User: The target is acylneuraminate cytidylyltransferase from Pseudomonadota: MADPVVGTPRLLALVPARGGSKRLPRKNVLPLGGRPLIRWSIDAARDSGVCVDVLVSTDDEEIAQTARAAGAMVPWLRPAELATDTAGSAGVIAHALAWYEQTHGAVDAVLLLQPTSPFRSAAAIRGAVNAYADQPGPTRHPVVSVSPAASHPAWTFAWQDGELRPSLGWEPLALRSQDLTPAYALNGALYVIPAEDARTARPIVRPGVLPFVMTDARESLDIDTADDWALASHWANAPGAR

The starting design is a 74-residue minibinder: SNSSEDYDGDNFAIIPLPDGKVKLFLVKGGEVYKYVSDDEEKIIKFLREKGFSENFIKEAMKKVKIILEALRKQ

Backbone model:
Amino acid sequence: MADPVVGTPRLLALVPARGGSKRLPRKNVLPLGGRPLIRWSIDAARDSGVCVDVLVSTDDEEIAQTARAAGAMVPWLRPAELATDTAGSAGVIAHALAWYEQTHGAVDAVLLLQPTSPFRSAAAIRGAVNAYADQPGPTRHPVVSVSPAASHPAWTFAWQDGELRPSLGWEPLALRSQDLTPAYALNGALYVIPAEDARTARPIVRPGVLPFVMTDARESLDIDTADDWALASHWANAPGAR
Amino acid sequence: SNSSEDYDGDNFAIIPLPDGKVKLFLVKGGEVYKYVSDDEEKIIKFLREKGFSENFIKEAMKKVKIILEALRKQ
């Protein structure tokens, strides 16, 4: 048998998509810029050139048919116990990976792509996977995408013990903006997850995680509401200029 | 056109290395760049030569400076 290419990780792309979107019915199959929403992420994974396959986990037959037409694997519908509002992402990932590895052999990592982030690009995927693969040592940490926080946490308030208090305490509220440490928020656009973490259903975001910073708000947009859809539709019909 | 339908944002990740340097992974214009250094001025020059905006450079260098300072204390 020919030796495998050393240092080239086997990476499975996984696109989880439920049919039960309440705020945007059927959003994963609605056309955005002439493509069904879920197809944007399938295309980005395929165009990246770093994925051995693209697998879609869905409980919805319309989504499954749309994903298959886009060239993704949809070998089953997601089991009902993994399709509830309370089902954790780790279980969905572990289920898909167990099937894939039994059928197609072991992988080194899972690339998790949420279909509600359609503008996360093939180049971003390549960059994140390169950063994942080049980590020193035998154990790779997950890579998760983040973007500059829209509201700095020093200027947010949260309920604590029955009253609304500053999230980072009162002292940072007196600081000028240039004196605050930069803050970033998870944006959900991509996760590179070591296969062992995925096999054992570990939390996706855990200590040691490597942040992948996305600076363009268009690329990191997450579509949940009709307002998000309107903004995404505007960007999908405009040139992709920086 | 098909190329205008894909968005290529500017992205970065920074990995501290055991020898006290940082390795930068940078995405711009559909390309991935890698650069290794412990010298802030060389990193800034590299970013400028590749055409990253001054705002991007300032954002990336905030993180580079923190990481390099932490590595020097080891």

Where do they meet?

Advisor: The binder's first strand pairs with the target backbone at V213 and T215. Its sheet covers target F212 and the helix running from A123 to D134, while its third helix reaches target P182 and Y184. All structures and binding effects here are computed predictions rather than measurements. Each step makes one replacement in the template, the best design so far.

User: What does N11D do?

Advisor: Binder N11, in the first strand, lies against target F212 and M214 and hydrogen-bonds to E219. Aspartate is predicted to impair binding severely, and no reliable pose emerges. Its negative charge probably repels E219.

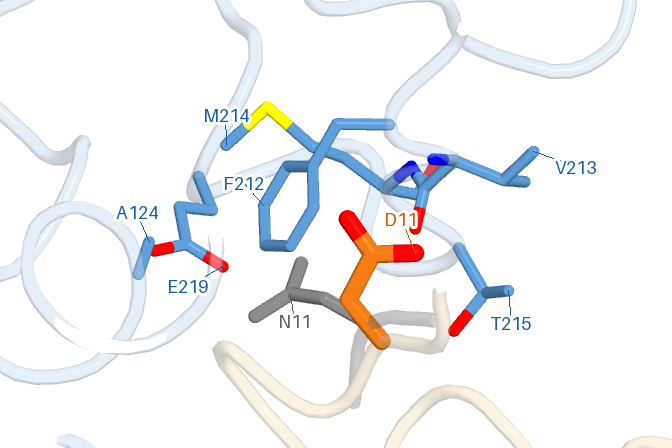
N11D overlaid on the template's pose near target F212, M214 and E219, with the old side chain gray, the new one orange and target residues blue. These views use one predicted model apiece and draw its polar contacts as dashes; some don't hold up in repeat predictions, and the text doesn't count them.

User: What about S4W?

Advisor: Binder S4, in the first helix, has no consistent contact with the target. This replacement is predicted to impair binding greatly. The binder can no longer be placed with confidence, so the contacts offer no explanation.

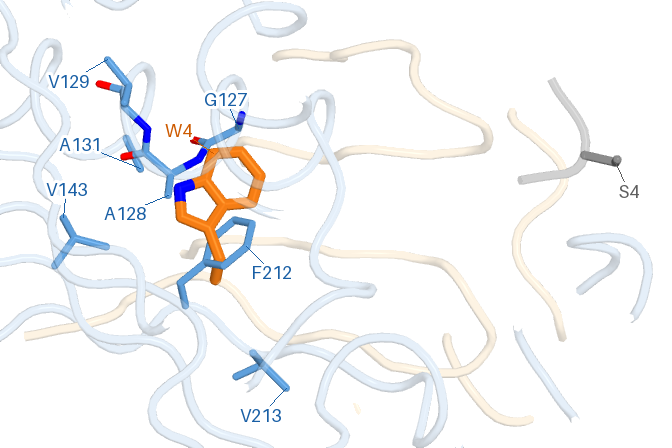
S4W overlaid on the template's pose, with target G127, A131 and F212.

User: How does V27W fare?

Advisor: Binder V27, in the second strand, touches target A123 and F212. Predicted binding is about the same, so valine stays. Tryptophan adds target A124 and the pose shifts: binder N11 and F12 gain hydrogen bonds, while binder Y7 loses target F119 and W235. Gains and losses may cancel.

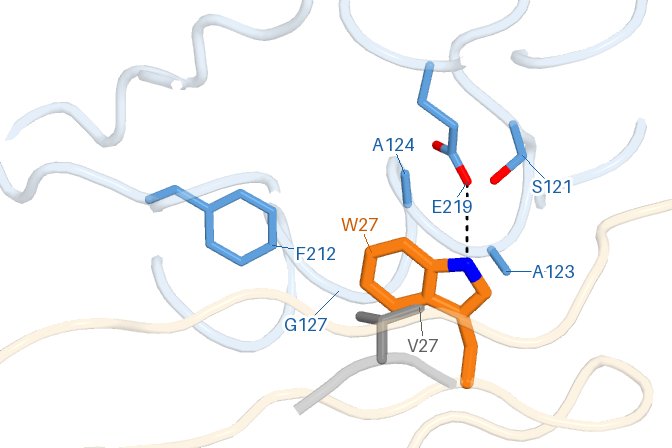
V27W beside target A123, A124 and F212.

User: And F12D?

Advisor: Binder F12, in the first strand, rests on target V213, and their backbones share a hydrogen bond. Aspartate is predicted to impair binding sharply, leaving no dependable pose. Putting a charge against this nonpolar surface probably destabilizes the strand pairing.

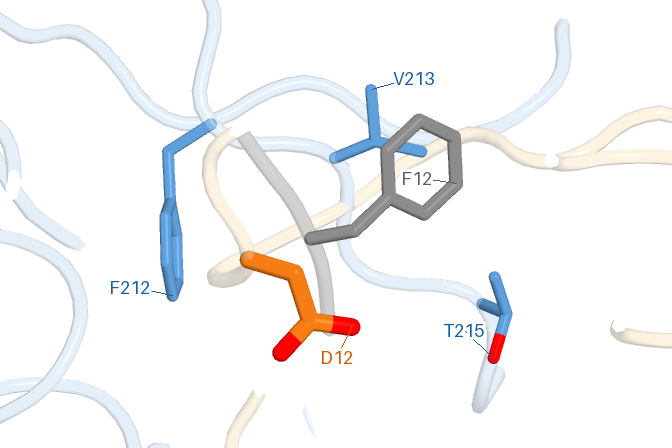
F12D overlaid on the template's pose, with target F212, V213 and T215.

User: What happens with D10Q?

Advisor: Binder D10, in the loop before the first strand, hydrogen-bonds through its backbone to target T215. Glutamine is predicted to improve binding and enters the template. The backbone bonds persist, and binder Y7 loses target W235, so the contacts do not explain the gain. Removing a negative charge near the target's acidic D216 and E219 might help.

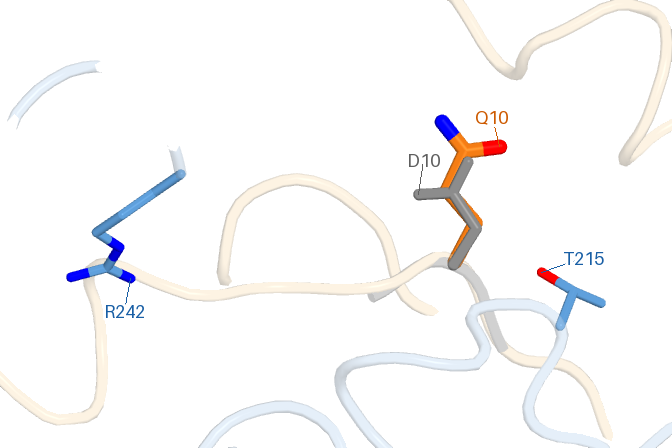
D10Q with target T215 and R242.

User: What does E59R do?

Advisor: Binder E59, in the third helix, hydrogen-bonds to target Y184 and touches both it and T215. With arginine, the replacement is predicted to impair binding severely, and the pose becomes uncertain. A longer, positive side chain may be unable to reproduce glutamate's fit against the tyrosine.

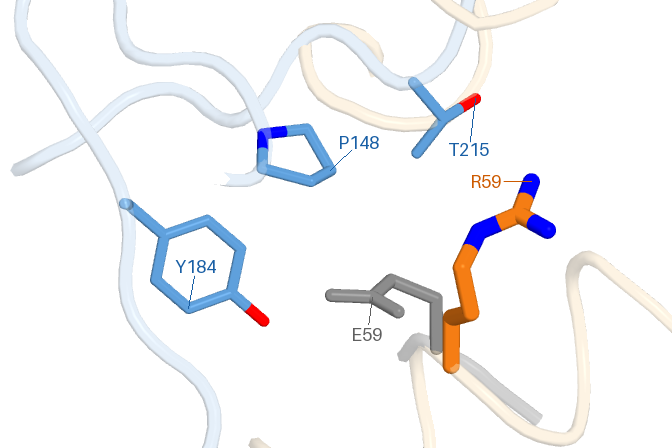
E59R overlaid on the template's pose, with target P148, Y184 and T215.

User: How about I15L?

Advisor: Binder I15, in the first strand, contacts target Q135, P136 and L210 in this template. The step is predicted to improve binding, so leucine is carried forward. It settles against target D134 and Q135. Moving the branch farther from the backbone may suit the end of that target helix.

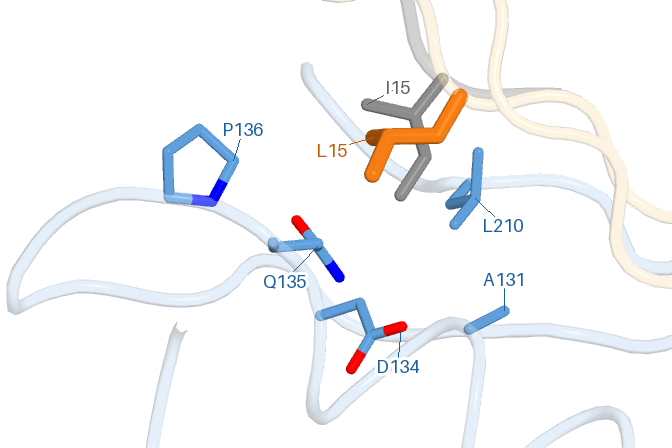
I15L among target D134, Q135, P136 and L210.

User: And K63V?

Advisor: Binder K63, in the third helix, only grazes target Y184. Valine is predicted to improve binding and joins the template. It sits against Y184, and binder I66 now reaches target P182. A compact nonpolar side chain probably lets this helix lie more snugly.

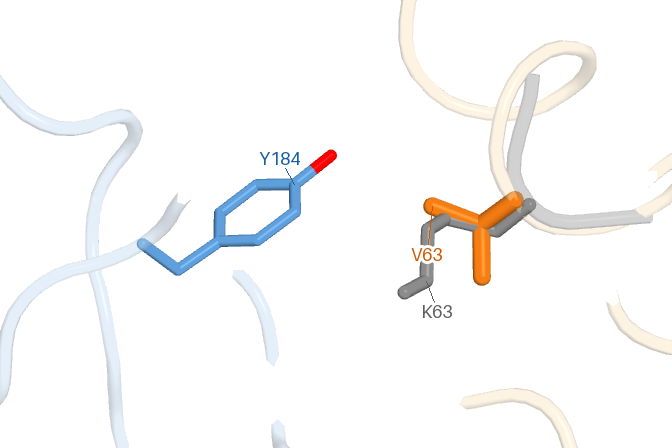
K63V beside target Y184.

User: What about N11K?

Advisor: Binder N11 still touches target F212 and M214 and hydrogen-bonds to E219. Lysine leaves predicted binding essentially unchanged and is not kept. It retains the packing, adds target A124 and forms a salt bridge with E219. However, binder D8 now lies near E219, and that repulsion may offset the benefit.

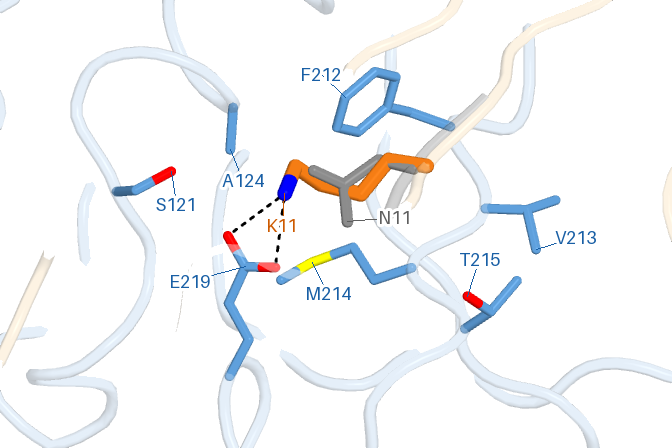
N11K with target A124, F212, M214 and E219.

User: What does Y7N do?

Advisor: Binder Y7, in the first helix, now leans on target R218, G240 and A241. Little change in binding is predicted, and the template keeps tyrosine. Asparagine makes no lasting contact, suggesting that the ring's packing near the target's tail contributes little.

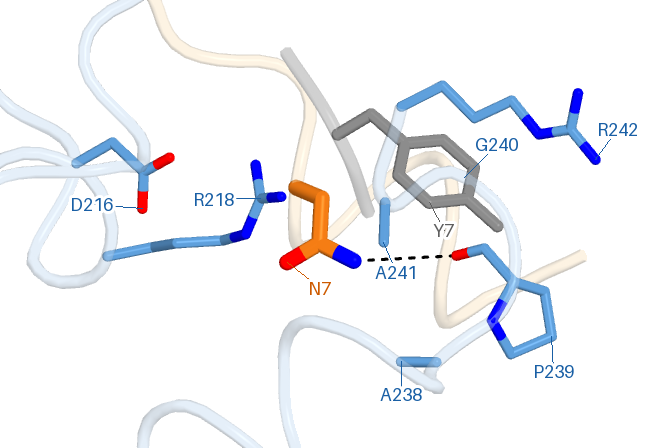
Y7N with target R218, G240 and A241.

User: And Y7S?

Advisor: This removes the same binder ring from target R218, G240 and A241. Predicted binding again holds level, and the template stands. Serine also fails to engage the target, supporting the inference that these contacts are dispensable.

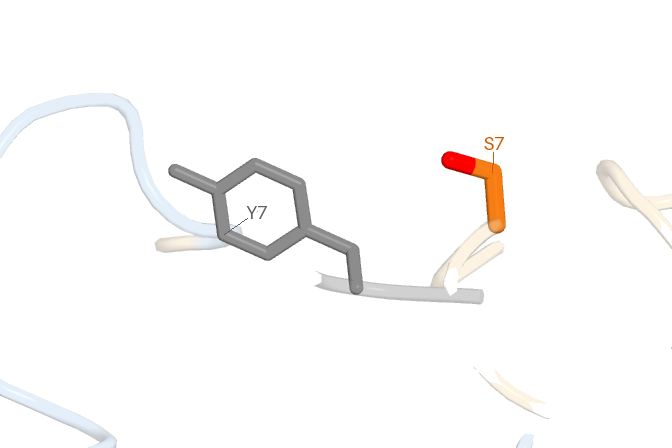
Y7S with the old binder overlaid on the new pose and no target residue close enough to draw.

User: How does K62M fare?

Advisor: Binder K62, in the third helix, rests against target P182. Methionine makes no appreciable difference to predicted binding, so lysine remains. It touches the same proline, which probably needs only the nonpolar stretch that both side chains offer.

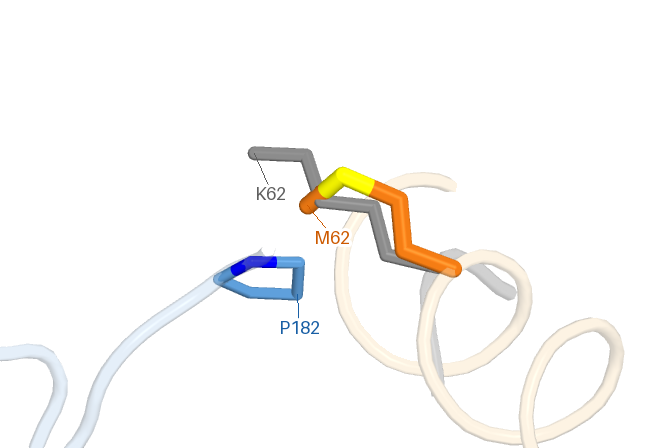
K62M beside target P182.

User: What happens with N11G?

Advisor: This removes the binder side chain that meets target F212, M214 and E219. Binding is predicted to stay about the same, and asparagine is retained. Glycine merely brushes target F212 through T215, but the backbone of binder Q10 gains a hydrogen bond to E219, possibly compensating.

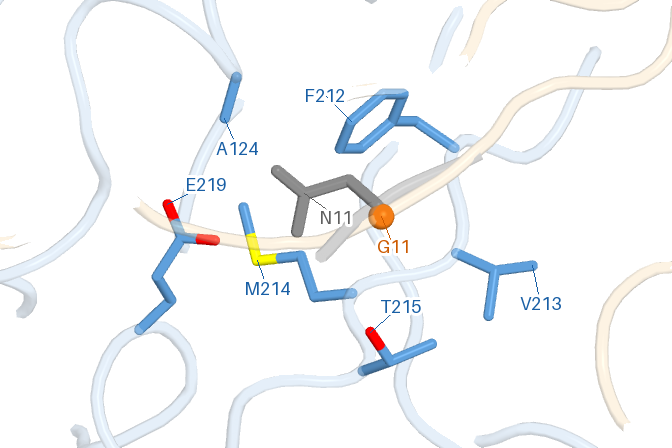
N11G with target F212, M214, T215 and E219.

User: What about E59V?

Advisor: Binder E59 lies against target Y184 and hydrogen-bonds to it. Valine is predicted to impair binding, so glutamate stays. The new side chain scarcely reaches target Y184 and T215. Together with the arginine result, this suggests that the position needs both reach and a hydrogen-bond acceptor.

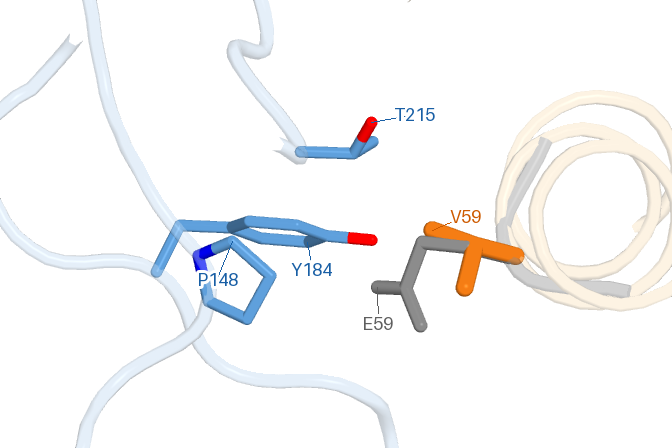
E59V with target P148, Y184 and T215.

User: And N11L?

Advisor: Binder N11 offers its amide to target E219 while touching F212 and M214. Leucine is predicted to impair binding greatly and is not adopted. It contacts those residues and target A124, but the hydrogen bond disappears and binder V27 loses target F212. Since glycine and lysine are tolerated, the likely problem is branched, nonpolar bulk that crowds E219 without giving it a polar partner.

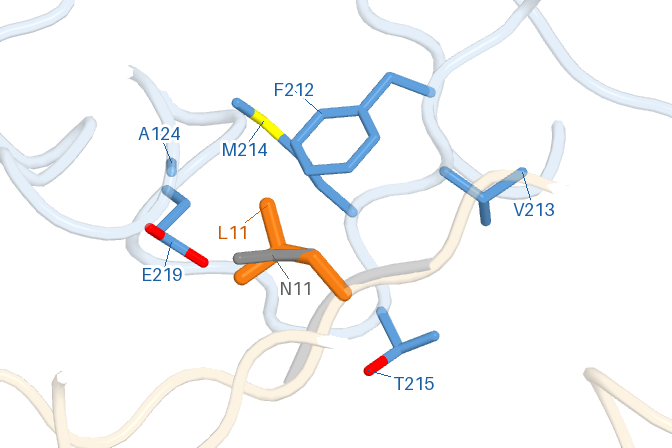
N11L among target A124, F212, M214 and E219.

User: Which design comes out best overall?

Advisor: The template carrying D10Q, I15L and K63V, which together are predicted to improve binding greatly over the start. Its interface is modelled with confidence, and its sequence is: SNSSEDYDGQNFAILPLPDGKVKLFLVKGGEVYKYVSDDEEKIIKFLREKGFSENFIKEAMKVVKIILEALRKQ

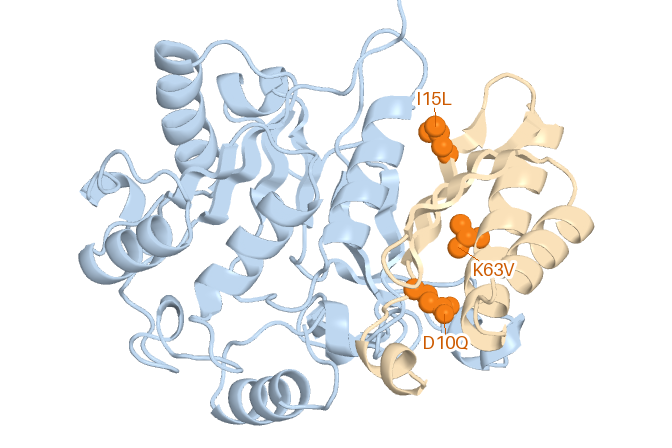
The whole final complex, with the target pale blue, the binder pale orange and the side chains from D10Q, I15L and K63V as orange spheres.

User: What does this target want from a binder?

Advisor: The predictions favor backbone pairing from binder positions 10 and 12 to target T215 and V213, with glutamine over aspartate at 10 and a nonpolar ring at 12. They also favor leucine at binder position 15 near target Q135, and glutamate at 59 with compact valine at 63 against target Y184.

In the model, binder F25, V27 and V32 cover the target helix, while binder K23 and K34 form salt bridges with target D134, although of these only V27 is varied. Binder positions 7, 27 and 62 tolerate the replacements tried, and position 11 accepts asparagine, lysine or glycine. The predictions argue against aspartate or leucine at 11, aspartate at 12, arginine or valine at 59, and tryptophan at 4.